Researcher: The binder covers a mostly helical surface of a bacterial OmpA-like domain-containing protein, along with an adjoining loop.

The target sequence is: MDLASLRIQFAFDDYSLSTKAKENLEKLATWMSKNPNEKIQIEGHTCDIGTSEYNLALGERRANSAKKYLEGLGISPARISTISYGEERPAVPNTDENNRSKNRRDEFVKIK

The starting design, an 88-residue minibinder, is: GKLEKLEKAVKKVVKTKEFKELVKEEFGVDITDEAADRVAKKFVSSVPQVAEYFPEMSEKEQKELLNKALKLFVLQNKDFIKEELKKQ

The predicted pose of the binder on its target:
Amino acid sequence: MDLASLRIQFAFDDYSLSTKAKENLEKLATWMSKNPNEKIQIEGHTCDIGTSEYNLALGERRANSAKKYLEGLGISPARISTISYGEERPAVPNTDENNRSKNRRDEFVKIK
Amino acid sequence: GKLEKLEKAVKKVVKTKEFKELVKEEFGVDITDEAADRVAKKFVSSVPQVAEYFPEMSEKEQKELLNKALKLFVLQNKDFIKEELKKQ
Repeated sequence: MDLASLRIQFAFDDYSLSTKAKENLEKLATWMSKNPNEKIQIEGHTCDIGTSEYNLALGERRANSAKKYLEGLGISPARISTISYGEERPAVPNTDENNRSKNRRDEFVKIK
Repeated sequence: GKLEKLEKAVKKVVKTKEFKELVKEEFGVDITDEAADRVAKKFVSSVPQVAEYFPEMSEKEQKELLNKALKLFVLQNKDFIKEELKKQ
């Protein structure tokens, strides 16, 4: 399973889960149920609008929103860790709104 | 408590047409209400973490979440479900 394909996007200044985000999280939960020894880390990311401190907290909320949904689908909390990178790890340069929207995201990474 | 509220809600969902059709599709057998109650109790004991987040949701959201979580539970616990169906 390529977890990169399951990344989820967020609207500006938002950490709520869209319908598409819930669909991706359901695919992730299915994979985790079929692979019970796998653990993941959810990385929360923002665009560059706002202070670094504000965006660190927003990234944390985005990662936690995804974690709560997976737990609601039955995935053990012990299999899910979270981290926020705020604005510090953009997927693309924050040069315009199109790119900033791509940075407002959670990424999913397999961990040991 | 939260677990009692979750169990009550899960017992309603396992008696819906949607859940009974899922079981019939996967196992070829109609599930009784009594067996469905045993499945609900096993679900709640297996995923108690759901009870912590359940009250934050609307009734519609709760039902949608439970339908999805129970489908996953049935598909990943087929041997348990088969045994409960044999008891009926």

How do they meet?

Modeller: The structures and binding outcomes here all come from computation, not measurement. The binder's fifth helix lays L65, A69, L72 and Q76 across the target's Y69, G72, L73, A29, T30 and S33, while binder K68 forms a salt bridge with target E26. From the fourth helix, Q49, V50 and Y53 cover target K68, E71, G72 and P77, and the binder's loop residue V47 rests on target G74. Each design is compared with the best so far, the reference.

Researcher: Does V to Y at position 47 damage the interface?

Modeller: Yes, binding likely suffers. Valine sits against target G74, whereas the tyrosine design has no reliable placement. Glycine lets a partner come close to its backbone, so a large ring may be hard to accommodate there.

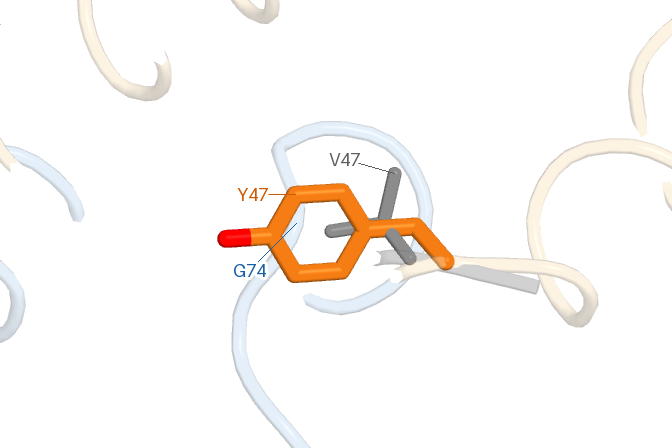
V to Y at position 47 beside target G74, with the old side chain gray, the new one orange and target residues blue. These views use one predicted model apiece and draw its polar contacts as dashes; the text goes by what most predictions agree on, which may be fewer bonds.

Researcher: What does Q to R at position 76 do to the strength of the complex?

Modeller: It is predicted to weaken it greatly. Glutamine touches target S33, but with arginine no convincing complex emerges. One possible reason is repulsion from the neighbouring target K34.

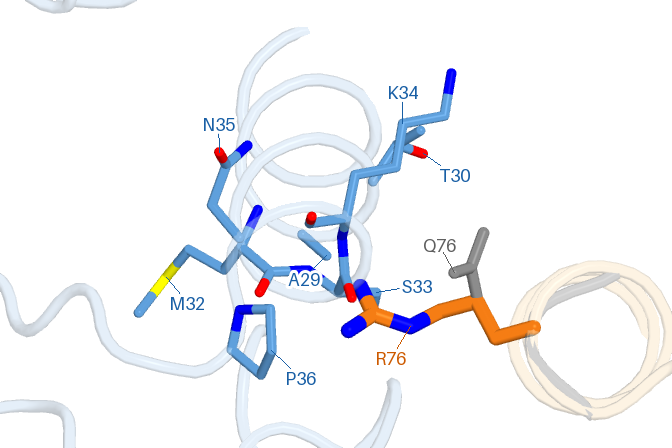
Q to R at position 76, overlaid on the earlier pose near target S33 and K34.

Researcher: Would V to L at position 50 compromise the binder's hold?

Modeller: Yes, probably severely. Valine lies against target G72, and leucine leaves the binding arrangement uncertain. Its branch sits farther from the backbone and may fit poorly against the target helix.

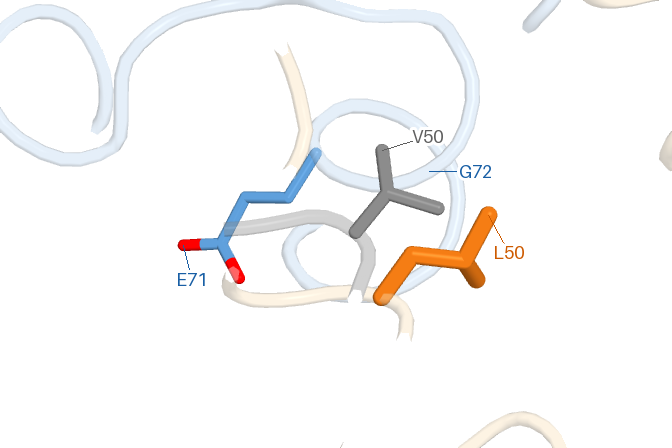
V to L at position 50, with target E71 and G72.

Researcher: Following Q to Y at position 76, how does the binder compare with the reference?

Modeller: It is predicted to bind better, and becomes the reference. Tyrosine keeps the contact with target S33 and extends to K34, plausibly because an uncharged ring can lie along lysine's hydrocarbon stem. Elsewhere, binder Y53 gains hydrogen bonds to the backbone of target K68 and G72, while binder Q49 loses its bond to the backbone of target I75.

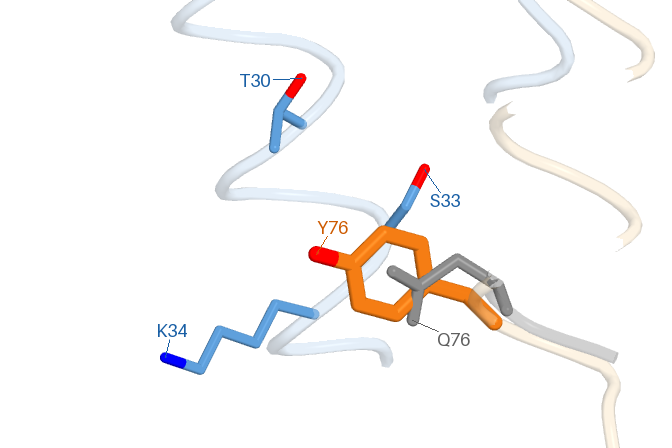
Q to Y at position 76, with target T30, S33 and K34.

Researcher: Is A to L at position 69 harmful to the interface?

Modeller: Yes, binding likely suffers badly. Alanine's methyl group meets target L73, and the leucine design finds no dependable pose. I infer that the helices approach too closely here for a larger side chain.

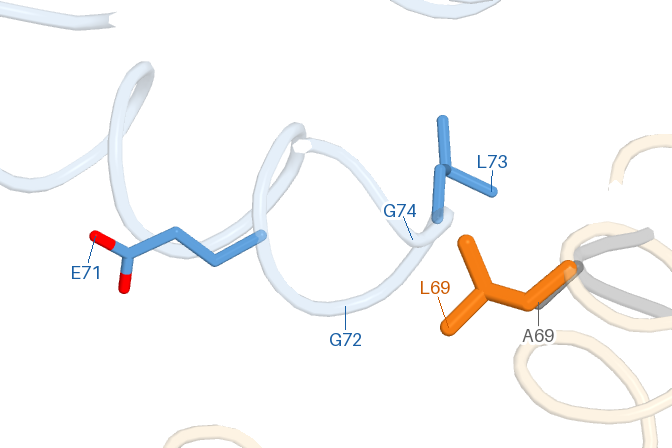
A to L at position 69, overlaid on the earlier pose near target G72 and L73.

Researcher: What do Q to V at position 49 and Y to T at position 53 together do to the complex?

Modeller: They weaken it in the prediction. Valine keeps glutamine's contacts with target E71 and P77. Threonine still touches target K68 but lacks tyrosine's hydrogen bonds to the backbone of K68 and G72. Its shorter reach may be the cost, though the mutations' effects cannot be separated.

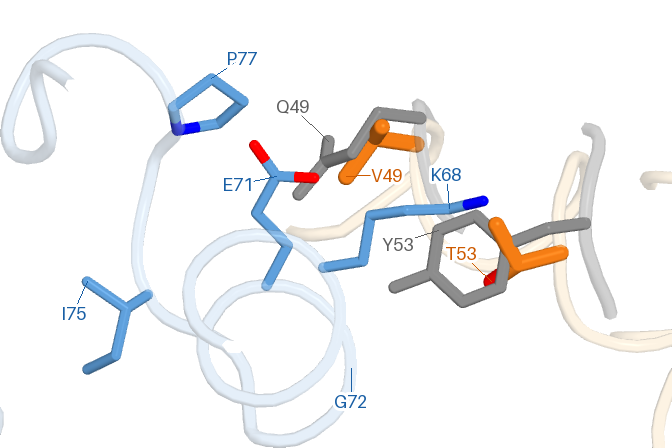
Q to V at position 49 and Y to T at position 53, with target K68, E71, G72 and P77.

Researcher: Would Y to K at position 53 loosen the hold?

Modeller: Yes, a large loss is expected. Lysine still lies against target K68, but it gives up tyrosine's backbone hydrogen bonds and brings like charges together, which probably adds to the penalty. Binder Q49 regains its bond to target I75, apparently without making up the difference.

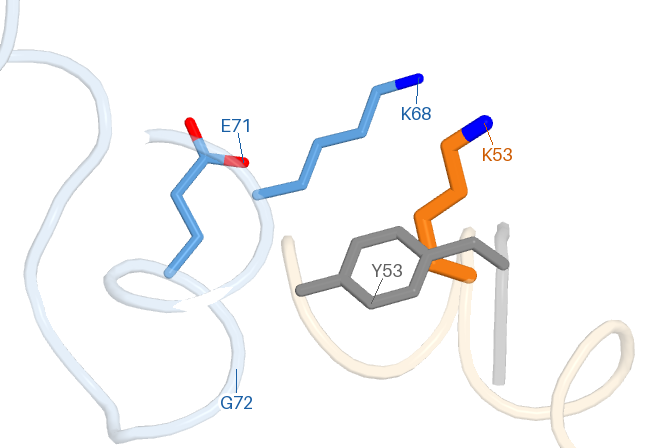
Y to K at position 53, with target K68, E71 and G72.

Researcher: With V to R at position 47 and L to R at position 65, how does the design compare?

Modeller: It is predicted to bind far worse, with no trustworthy pose. The original residues cover target G74 and the largely nonpolar patch of Y69, G72 and L73. Burying a charge at either spot could be costly, but neither mutation can be blamed alone.

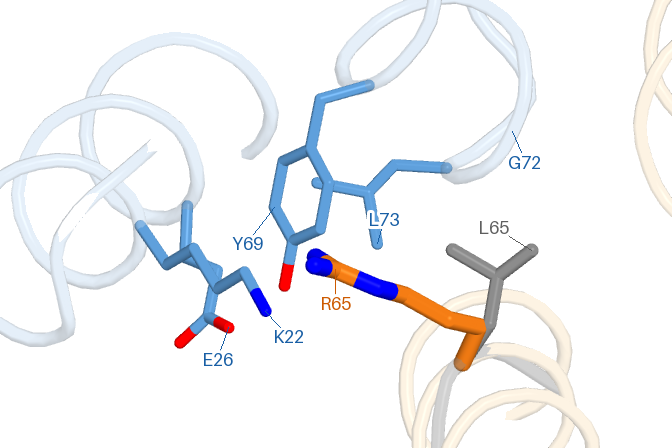
L to R at position 65, overlaid on the earlier pose near target Y69, G72 and L73.

Researcher: Does A to Q at position 69 damage the interface?

Modeller: Yes, likely a great deal. Alanine's contact with target L73 gives way to an unresolved arrangement. Polar glutamine fares like nonpolar leucine, which suggests that size is the problem.

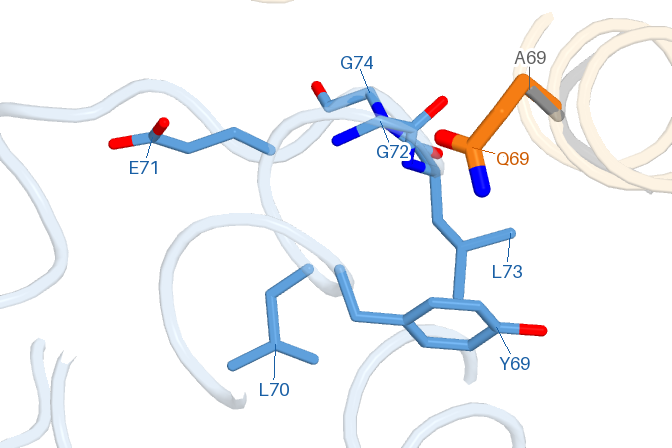
A to Q at position 69, overlaid on the earlier pose near target G72, L73 and G74.

Researcher: How does L to E at position 72 affect the strength of the complex?

Modeller: The modelled complex is much weaker. Binder L72 covers target A29 and T30, while the glutamate design has no settled position. A carboxylate there would presumably shed water without finding a compensating charge.

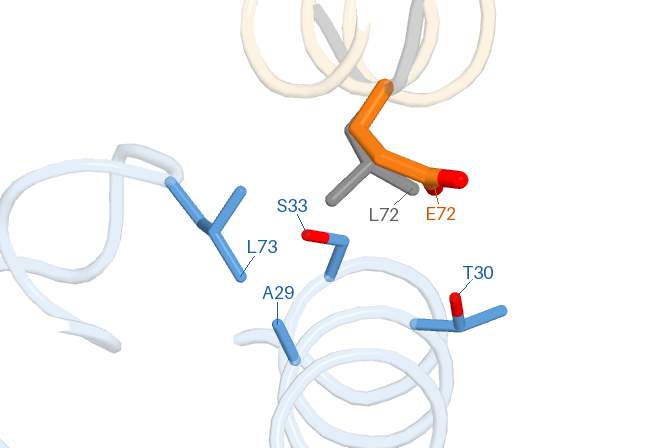
L to E at position 72, overlaid on the earlier pose near target A29, T30, S33 and L73.

Researcher: Would L to I at position 65 compromise the hold?

Modeller: Unlikely; the hold probably tightens, and this design becomes the reference. Isoleucine meets the same target residues, Y69, G72 and L73. Binder F43 gains contact with target G74, while binder Y53 loses its bond to the backbone of target G72. Branching nearer the backbone may improve the fit, but the contacts do not clearly explain the gain.

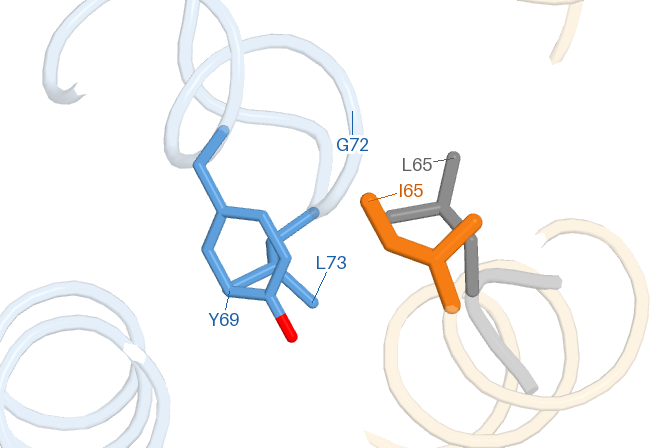
L to I at position 65, with target Y69, G72 and L73.

Researcher: Following Y to M at position 53 and I to F at position 65, how does the binder compare?

Modeller: Predicted binding is far worse. Methionine touches target K68 and Y69 but loses tyrosine's hydrogen bond to E71. Phenylalanine keeps isoleucine's partners. Binder Q49 gains a bond to the backbone of target E71 but leaves P77, and binder F43 and V47 both leave target G74. That suggests the loop edge shifts, through either mutation or both.

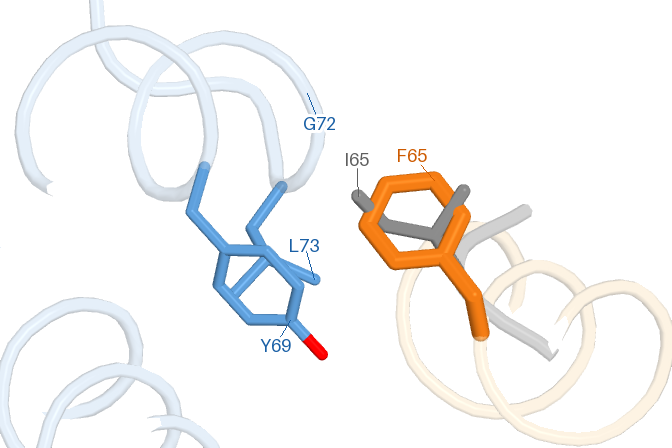
I to F at position 65, with target Y69, G72 and L73.

Researcher: Do V to R at position 50 and A to G at position 69 damage the interface?

Modeller: No, they likely benefit binding, and both pass into the reference. Valine touches target E71 and G72; arginine stays against G72 and hydrogen bonds to its backbone. Glycine only grazes target L73. Binder F43 loses contact with target G74, and binder Q49 with target E71. Arginine's flexible reach may supply a bond that valine and leucine cannot, or glycine may ease a tight approach; neither earns the credit alone.

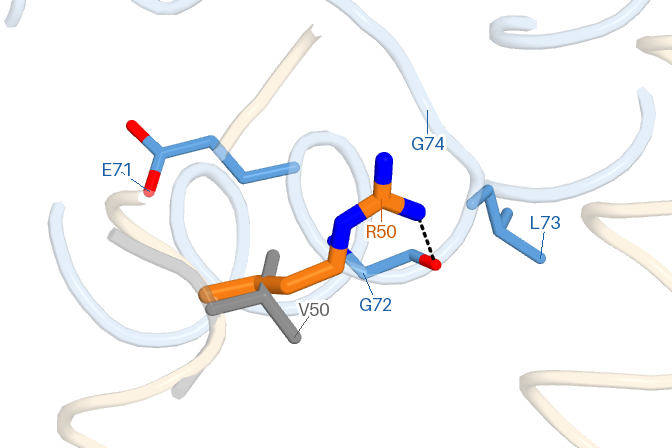
V to R at position 50, with target E71, G72, L73 and G74.

Researcher: What does I to F at position 65 do by itself?

Modeller: It sharply weakens the predicted complex. Isoleucine fits against target Y69, G72 and L73, whereas phenylalanine now yields no credible pose. This patch seems to prefer a branched aliphatic side chain to a broad, rigid ring.

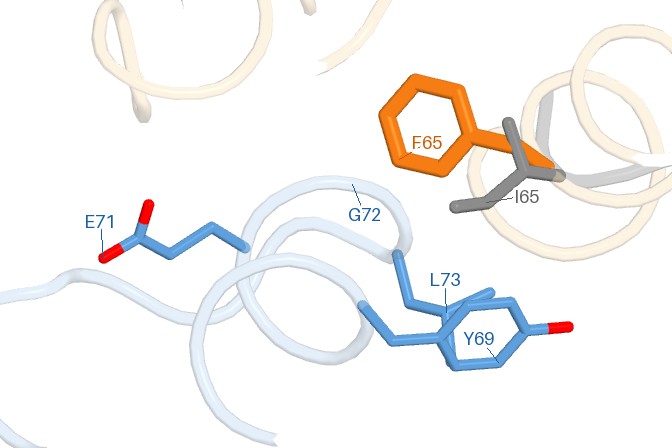
I to F at position 65, overlaid on the earlier pose near target Y69, G72 and L73.

Researcher: Would F to Y at position 54 compromise the hold?

Modeller: Yes, probably. Neither residue makes lasting contact with the target from this spot in the fourth helix, so the contacts offer no explanation. The added hydroxyl might disturb the binder's own packing.

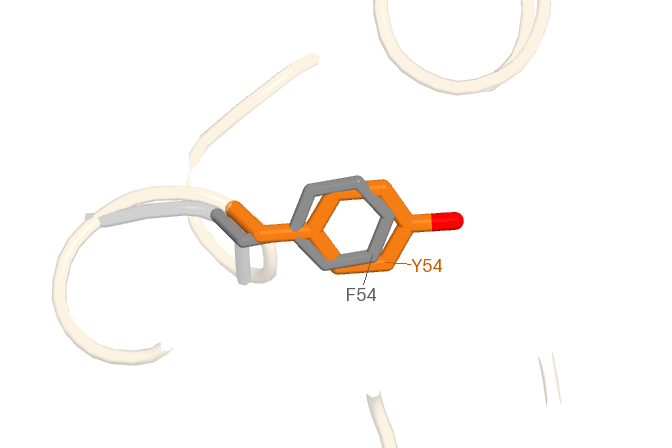
F to Y at position 54, with no target residue near enough to be drawn.

Researcher: After F to Y at position 43 and V to T at position 47, how does the design compare?

Modeller: It is expected to bind far worse, and its placement is uncertain. In the reference, F43 in the binder's third helix just brushes target G72, and V47 rests on target E71 and G74. Each mutation introduces a hydroxyl that may be buried without a partner, though their contributions cannot be told apart.

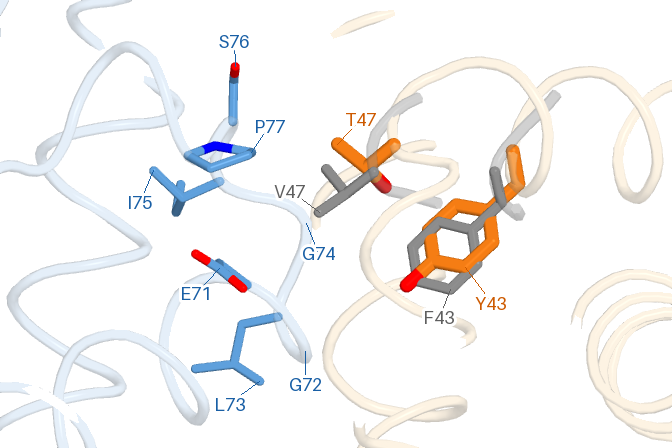
V to T at position 47 and F to Y at position 43, with target E71, G72, L73 and G74.

Researcher: Does Y to M at position 53 alone damage the interface?

Modeller: Yes, binding likely suffers. Methionine keeps the contact with target K68, but loses the hydrogen bonds that tyrosine makes in this reference to E71 and to the backbone of K68 and G72. Nonpolar contact alone appears insufficient here.

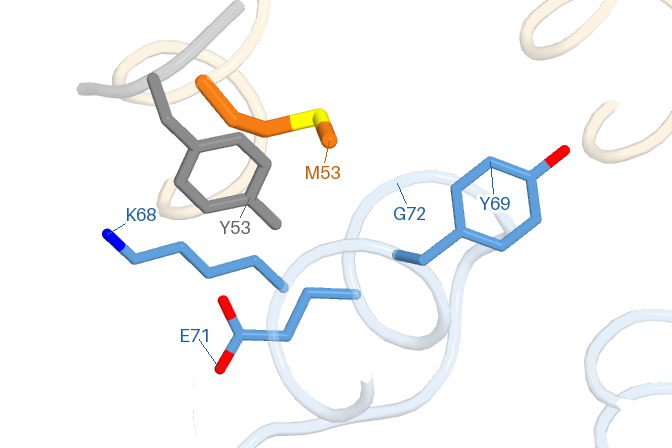
Y to M at position 53, with target K68, Y69, E71 and G72.

Researcher: Which design is best overall?

Modeller: The one carrying Q to Y at position 76, L to I at position 65, V to R at position 50 and A to G at position 69. It is predicted to bind far better than the start, with a confidently modelled interface.

Its sequence is: GKLEKLEKAVKKVVKTKEFKELVKEEFGVDITDEAADRVAKKFVSSVPQRAEYFPEMSEKEQKEILNKGLKLFVLYNKDFIKEELKKQ

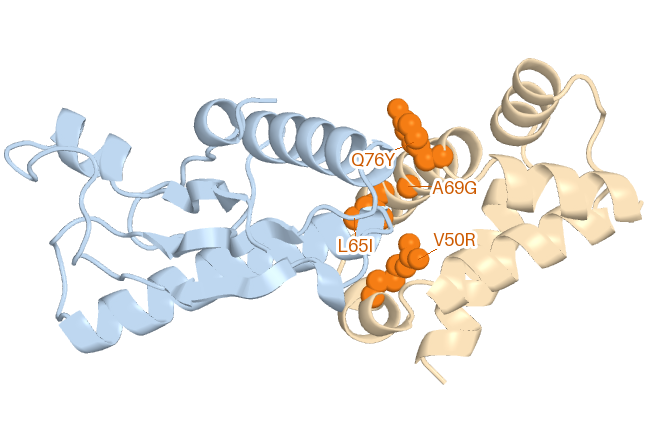
The final complex, with the target pale blue, the binder pale orange and side chains that differ from the start as orange spheres.

Researcher: What does this target want from a binder?

Modeller: The predictions favor a close-fitting nonpolar centre: isoleucine at binder position 65 against target Y69, G72 and L73, leucine at 72 over target A29 and T30, and very little side chain at 69. At the edges, they favor tyrosine at 76 along target S33 and K34, and valine at 47 against target E71 and G74, with binder Q49 resting on target P77.

Polar contacts complete the modelled interface. Binder Y53 bonds to target E71 and nearby backbone, and binder R50, favored together with G69, bonds to the backbone of target G72. Binder E61 and K68 form salt bridges with target K22 and E26, respectively, though neither is varied here.

The predictions discourage bulk at binder position 69, aromatic rings at 47 and 65, leucine at 50, a negative charge at 72, and positive charges at 53 and 76, near the target's lysines. They also favor keeping phenylalanine at 54, even without steady target contact.